The target is the periplasmic nitrate reductase chaperone NapD from Zhouia amylolytica.

Target sequence: MPIISYLAHPYKGKKDNLVQEILRVKGCEVIPAQNEELLIVVTETSSKQEEEILKAKLDAIPSMKLLTMVSGFETPID

Starting nanobody, numbered sequentially along the chain: QVQLVESGGGLVQAGGSLRLSCAASGFTSDNYAVRWYRQAPGKEREWVAAIYGGDGTIYYADSVKGRFTISRDNAKNTVYLQMNSLKPEDTAVYYCNVRVSLLFGPAVDYWGQGTQVTVSA

Folding the sequences together gives this model.
Amino acid sequence: MPIISYLAHPYKGKKDNLVQEILRVKGCEVIPAQNEELLIVVTETSSKQEEEILKAKLDAIPSMKLLTMVSGFETPID
Amino acid sequence: QVQLVESGGGLVQAGGSLRLSCAASGFTSDNYAVRWYRQAPGKEREWVAAIYGGDGTIYYADSVKGRFTISRDNAKNTVYLQMNSLKPEDTAVYYCNVRVSLLFGPAVDYWGQGTQVTVSA
């Protein structure tokens, strides 16, 4: 199961909106950085194909300026 | 590779309507969003509306919600922005944008040349 961390950069003034939009996407955790205009997003999916779809949904959010992968690894499927 | 052509801009009186078109080609998957932005003179470019290619999820900016409608014709690879109840403050160059998602990298943005919309009082 892929677990991937991203840095998500919202457009100016859109941090709270981006948090809310990411929370609507199943399979995501969001951790807003204090005093910065960025978020940590952690995804857990069951396959590479599912991760592709999830990332595309995140990239489509209008308040998302930039989404960059920081780390990723796979866990065994139970 | 990705090609974008906007059309449908023009001059219209306040309260009127226009429909913008964005014809887009060169895609290889549904992992993209088509977005409309606008830029008024002396202002920053602002997002207006978006539609996601995968599941058709639609988004609107608060300033246009209820007045503008985005839609897609997959057969023609064309996205429309129906603009009703236009106000002078809607005057801007409107840009079509396509954001293509990549699994292992930042999304890539493609921009059209823009179409002028002028709303007279």
């Amino acid at each position: 199961m892929p677990i991937i961390s991203y840095l998500a950069h919202p457009y100016k003034g859109k941090k709270d909106n981006l948090v809310q939009e990411i929370l609507r996407v199943k399979g995501c955790e969001v951790i807003p950085a204090q005093n910065e205009e960025l978020l940590i997003v952690v995804t857990e999916t069951s396959s590479k194909q599912e991760e592709e779809i999830l990332k595309a949904k995140l990239d489509a959010i209008p308040s998302m300026k930039l989404l960059t992968m920081v780390s990723g690894f796979e866990t065994p499927i139970d | 590779q990705v090609q974008l052509v906007e059309s449908g801009g023009g001059l219209v009186q306040a309260g009127g309507s226009l429909r913008l078109s964005c014809a887009a080609s060169g895609f290889t998957s549904d992992n993209y969003a088509v977005r409309w932005y606008r830029q008024a003179p002396g202002k920053e470019r602002e997002w207006v509306a978006a539609i996601y290619g995968g599941d058709g999820t639609i988004y609107y900016a608060d300033s246009v919600k209820g007045r503008f409608t985005i839609s897609r014709d997959n057969a023609k690879n064309t996205v429309y922005l129906q603009m009703n109840s236009l106000k002078p403050e809607d005057t801007a160059v409107y840009y079509c944008n396509v954001r293509v998602s990549l699994l292992f990298g930042p999304a890539v943005d493609y921009w059209g040349q823009g179409t002028q919309v002028t709303v007279s009082a």

All structures, and all verdicts on whether an edit helps, harms or preserves binding, are computed rather than measured.

Problem: What do N31L in CDR1 and G105Q in CDR3 do to the starting nanobody?

Solution: Predicted binding is improved, and this design becomes the current lead. N31 touches target A56, while leucine also reaches target E52 on the same helix. Position 105 keeps its backbone hydrogen bond to target K55, and binder S101 gains one to the backbone of A56. Neither edit can be credited alone.

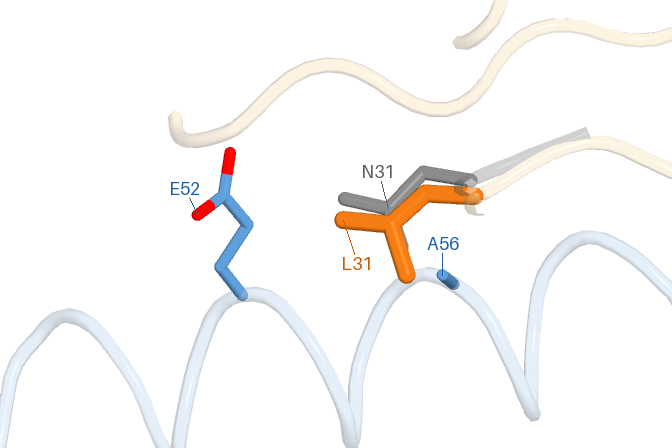
N31L beside target E52 and A56, with the old side chain gray, the new one orange and target residues blue. Only one of the repeated predictions is pictured each time, with dashes for its possible hydrogen bonds; a bond that most other predictions lack is treated as absent in the text.

Problem: How do Y52E and D55K in CDR2 fare alongside L103N and F104Y in CDR3?

Solution: The design ranks far worse and cannot be placed reliably on NapD. In the current lead, D55 forms a salt bridge with target K57, which a lysine would probably repel. Y52 and L103 lie against the target helix, so their polar replacements may also sacrifice packing.

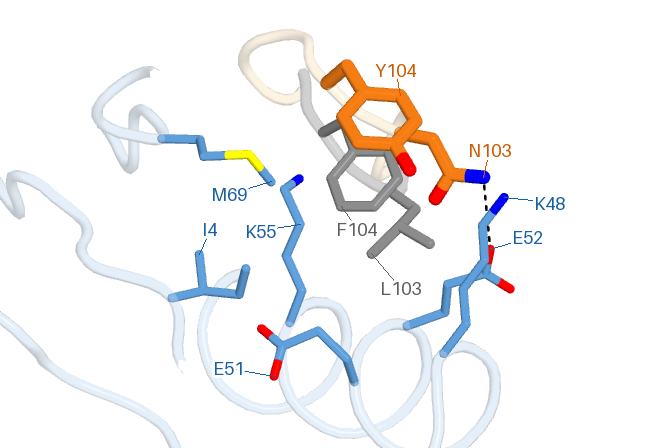
F104Y and L103N with target I4, K48, E51, E52, K55 and M69.

Problem: What follows from R99L and S101D in CDR3?

Solution: A large predicted loss follows, leaving the binding mode uncertain. R99 normally hydrogen-bonds to the target backbone at D59, M64 and K65, which a leucine side chain cannot do. S101 hydrogen-bonds to target D59, where aspartate would bring like charges together.

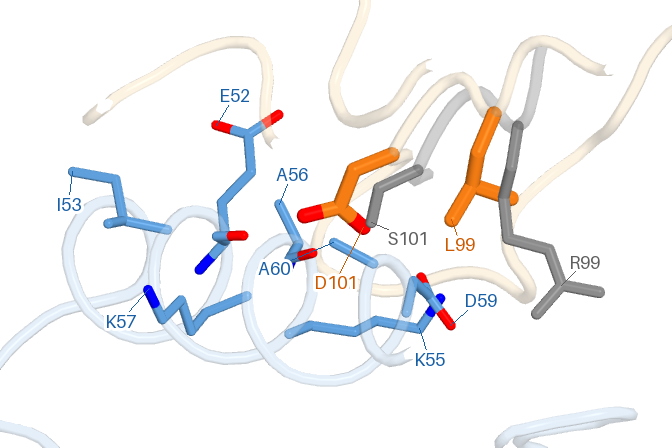
R99L and S101D laid onto the earlier pose, near target K55, A56, D59 and A60.

Problem: What does S101E do by itself?

Solution: This design is expected to be a much weaker binder, and its placement is unreliable. The small serine hydrogen-bonds to both target D59 and the backbone of target A56. Glutamate is probably too long for that space and repelled by D59.

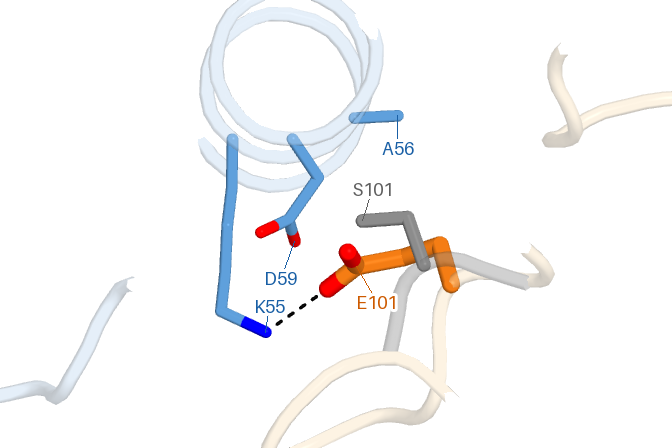
S101E with target K55, A56 and D59.

Problem: How does a design with L31K, Y59W, P106R and A107I, spanning all three CDRs, compare?

Solution: It ranks far worse, with no dependable model of the complex. In the current lead, L31 touches target E52 and A56, Y59 meets target E21 and P62, and P106 and A107 rest on target L66 and D59 respectively. Added bulk or charge could disturb any of these.

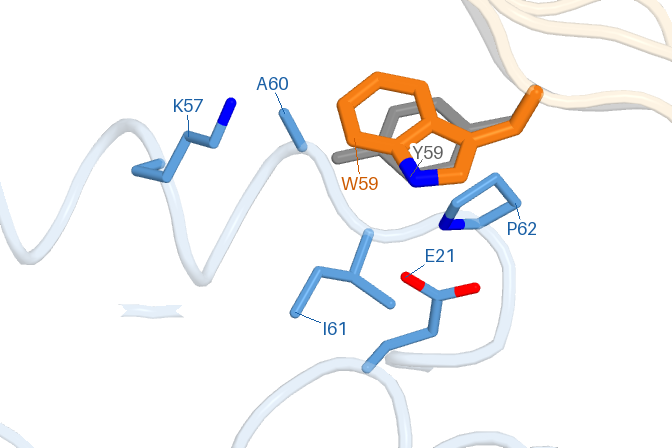
Y59W laid onto the earlier pose, near target E21, K57, A60, I61 and P62.

Problem: What is the effect of G53I in CDR2?

Solution: It is predicted to be advantageous and joins the current lead. Neither residue makes lasting contact with NapD, so contacts do not explain the gain. Replacing a flexible glycine may steady the loop.

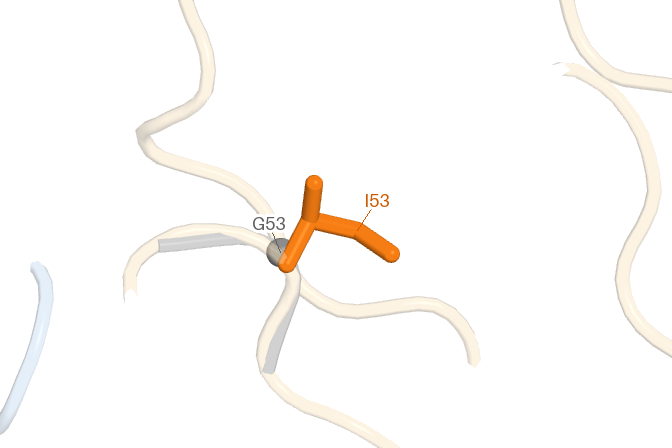
G53I, with no target residue near enough to draw.

Problem: What happens with Y32K in CDR1, Y52N in CDR2, and F104Y and V108I in CDR3?

Solution: The design ranks better, and all four edits are carried forward. F104 only grazes target K48 in the preceding lead, whereas tyrosine settles against target I4, K48 and M69. N52 keeps target A60 but gives up A56 and K57. Binder positions 32 and 108 make no steady contact, and the source of the gain is unresolved.

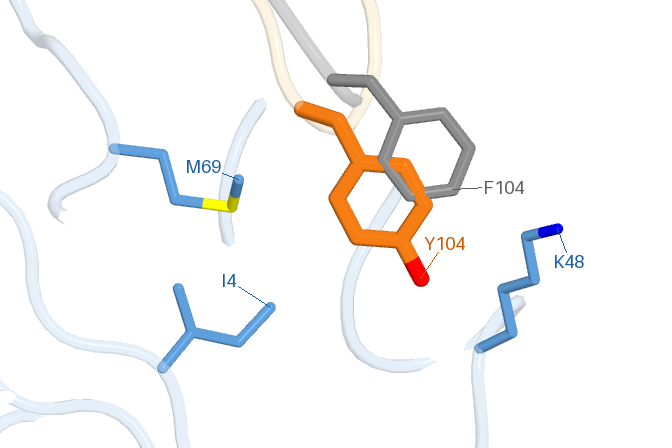
F104Y with target I4, K48 and M69.

Problem: What if Y104F reverses just one of those edits?

Solution: Predicted binding is essentially unchanged, and the current lead keeps Y104. Phenylalanine retains target M69 but loses I4 and K48. The hydroxyl therefore seems dispensable, suggesting that the previous gain owes something to the other edits.

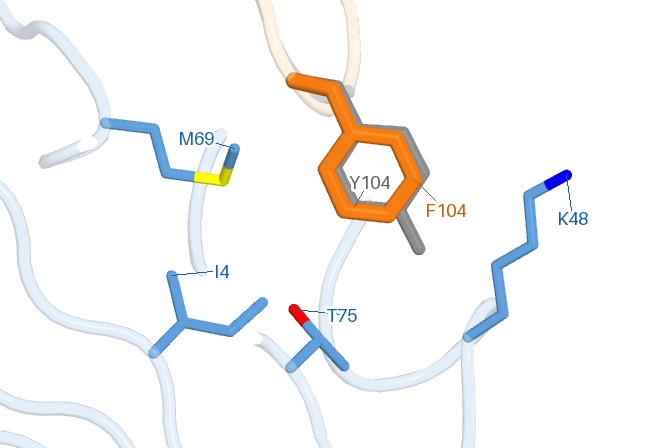
Y104F with target I4, K48, M69 and T75.

Problem: How does R99V in CDR3 fare alone?

Solution: It is predicted to be severely damaging. Valine still touches target D59 but loses the hydrogen bonds to the target backbone at D59, M64 and K65. New contacts from binder R35 and Y37 do not compensate, so arginine's reach and hydrogen-bond donors appear central.

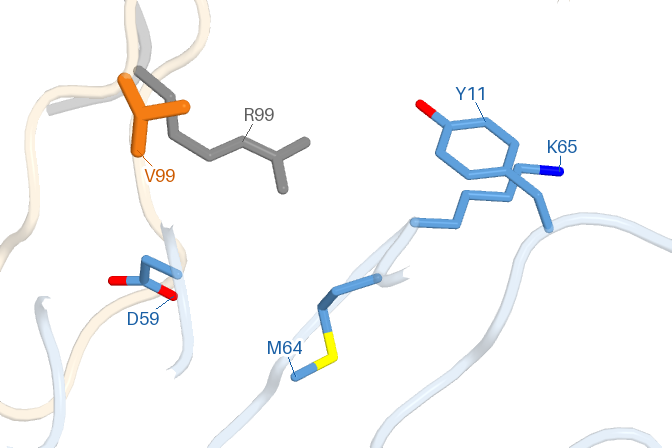
R99V with target Y11, D59, M64 and K65.

Problem: What comes of pairing N52L in CDR2 with L103N in CDR3?

Solution: Predicted binding is reduced. L52 adds contact with target K57, but N103 keeps only target E52, losing K48 and E51. Binder S101 also loses its bond to the target A56 backbone. Leucine at 103 plausibly suits the hydrocarbon stems of those charged residues, although neither edit is isolated.

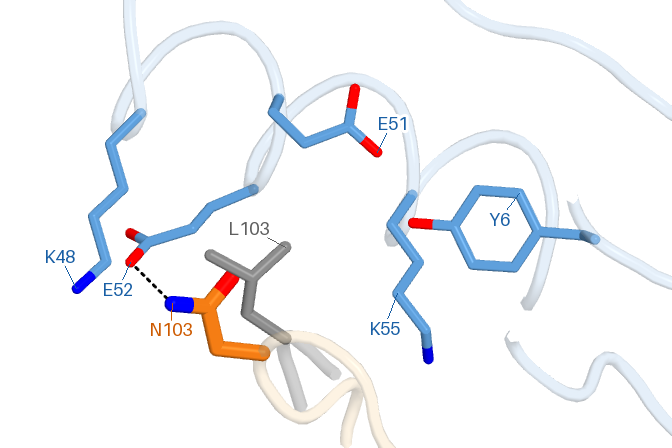
L103N with target Y6, K48, E51, E52 and K55.

Problem: What does Q105W do in CDR3?

Solution: It is predicted to be tolerated, and Q105 stays. Both residues hydrogen-bond to target K55 through their own backbone, which probably explains why the side chain matters little.

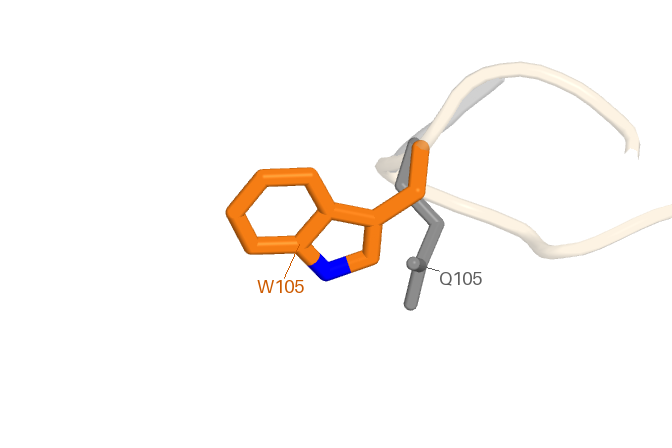
Q105W, with no target residue close enough to show.

Problem: How does A107Y in CDR3 compare with the current lead?

Solution: It ranks about the same and is not adopted. Tyrosine keeps target D59, reaches K65 and L66, and hydrogen-bonds to the K65 backbone. However, binder R99 loses its own bond to K65, and binder P106 loses L66. The new contacts seem merely to replace existing ones.

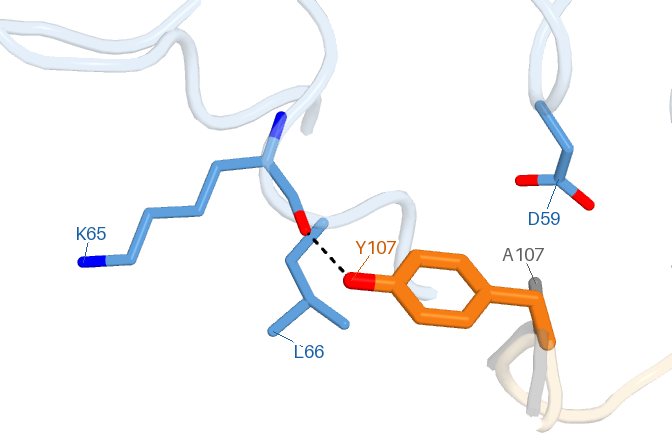
A107Y with target D59, K65 and L66.

Problem: What happens when L31F puts an aromatic ring in CDR1?

Solution: Predicted binding is about the same, so L31 remains. Both side chains lie against target E52, I53 and A56, and the ring finds no new partner.

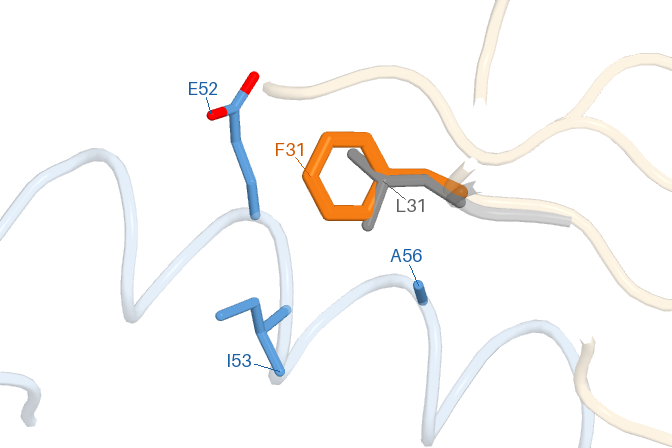
L31F with target E52, I53 and A56.

Problem: What about L31Y together with A50M in CDR2?

Solution: This design is expected to be a weaker binder. Y31 keeps leucine's partners, while methionine presses against target A60 and P62, where alanine only brushes P62. Crowding at binder position 50 or an awkward tyrosine hydroxyl could be responsible, but the contacts do not settle it.

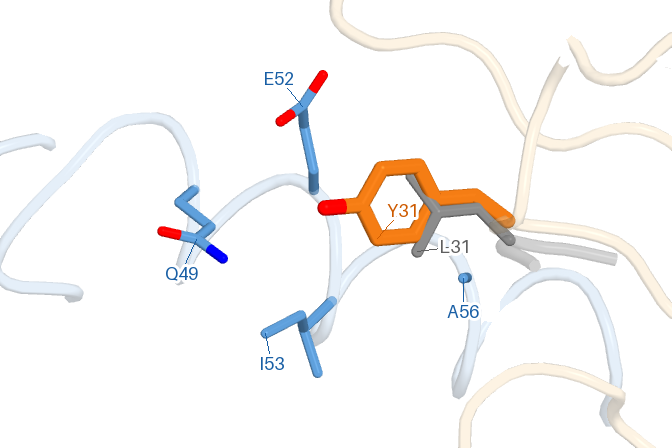
L31Y with target Q49, E52, I53 and A56.

Problem: What if L31N restores the starting residue?

Solution: The design ranks about level with the current lead, which keeps L31. Asparagine holds target A56 but loses E52 and I53. Those extra contacts apparently add little here, a caution against crediting leucine for the first design's gain.

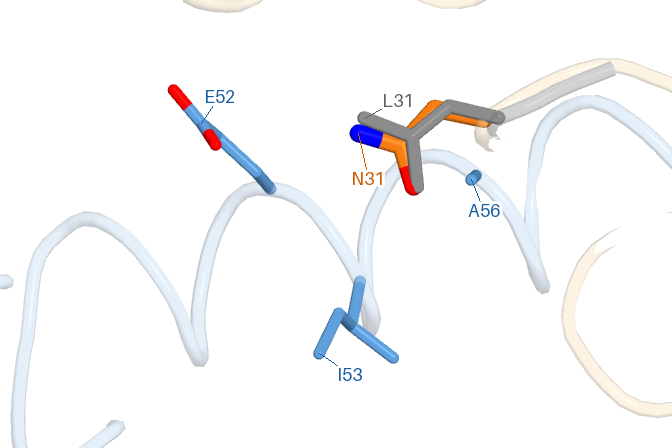
L31N with target E52, I53 and A56.

Problem: How do Y59H in CDR2 and P106Y in CDR3 fare together?

Solution: Predicted binding is sharply reduced, and the complex cannot be modelled with confidence. In the current lead, Y59 rests on target P62 and P106 on target L66, a strand residue. Losing proline's rigidity may reshape CDR3, though histidine could also be at fault.

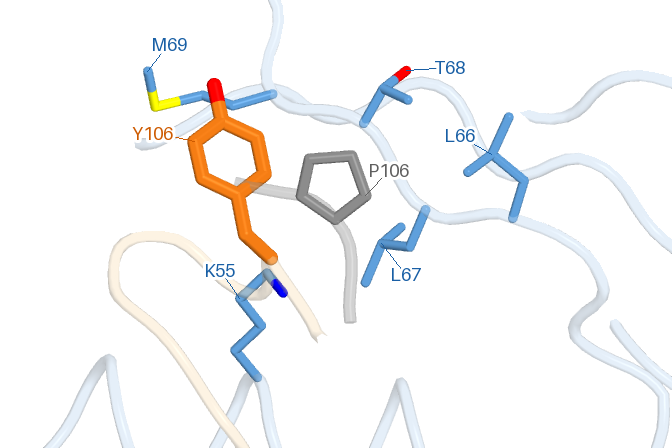
P106Y laid onto the earlier pose, near target K55, L66, L67, T68 and M69.

Problem: What is the effect of A107G in CDR3?

Solution: The result is a predicted loss. Alanine sits against target D59, whereas glycine only skims target K55 and D59, and binder L31 loses target E52. Removing the methyl group probably costs packing and loosens the loop.

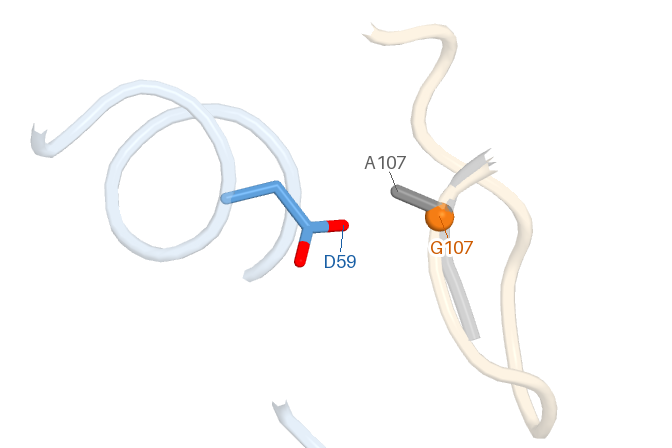
A107G with target D59.

The best design overall carries N31L, Y32K, Y52N, G53I, F104Y, G105Q and V108I. It ranks far better than the start, with a confidently predicted interface.

Final sequence: QVQLVESGGGLVQAGGSLRLSCAASGFTSDLKAVRWYRQAPGKEREWVAAINIGDGTIYYADSVKGRFTISRDNAKNTVYLQMNSLKPEDTAVYYCNVRVSLLYQPAIDYWGQGTQVTVSA

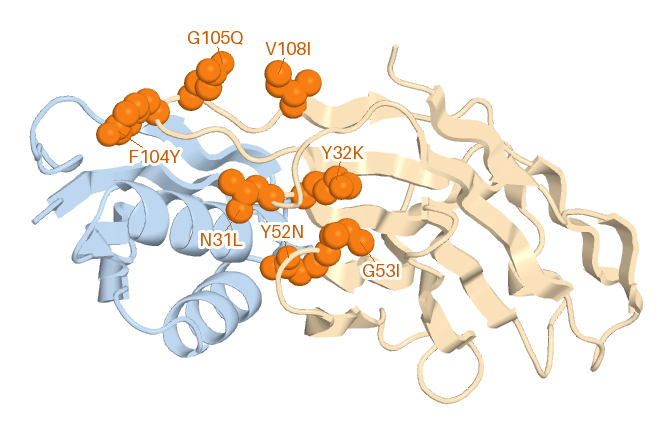
The final complex, with the target pale blue, the binder pale orange and side chains that differ from the start as orange spheres.

The predictions favor a binder whose CDR3 grips the region around target D59. That means arginine at 99 to hydrogen-bond to the target backbone, a small, uncharged serine at 101, and at least a methyl group at 107. They also support keeping binder L103 against the helix, P106 against target L66 and Y59 against target P62, although that evidence comes only from combined edits. Isoleucine is favored over glycine at binder position 53 despite making no steady contact.

Binder positions 31, 104 and 105 are more permissive: leucine, phenylalanine or asparagine serves at 31, phenylalanine or tyrosine at 104, and glutamine or tryptophan at 105. The predictions argue against acidic residues at 101, short hydrophobic residues at 99 and glycine at 107, and they show no reward for bulk that only takes over a neighbor's contacts.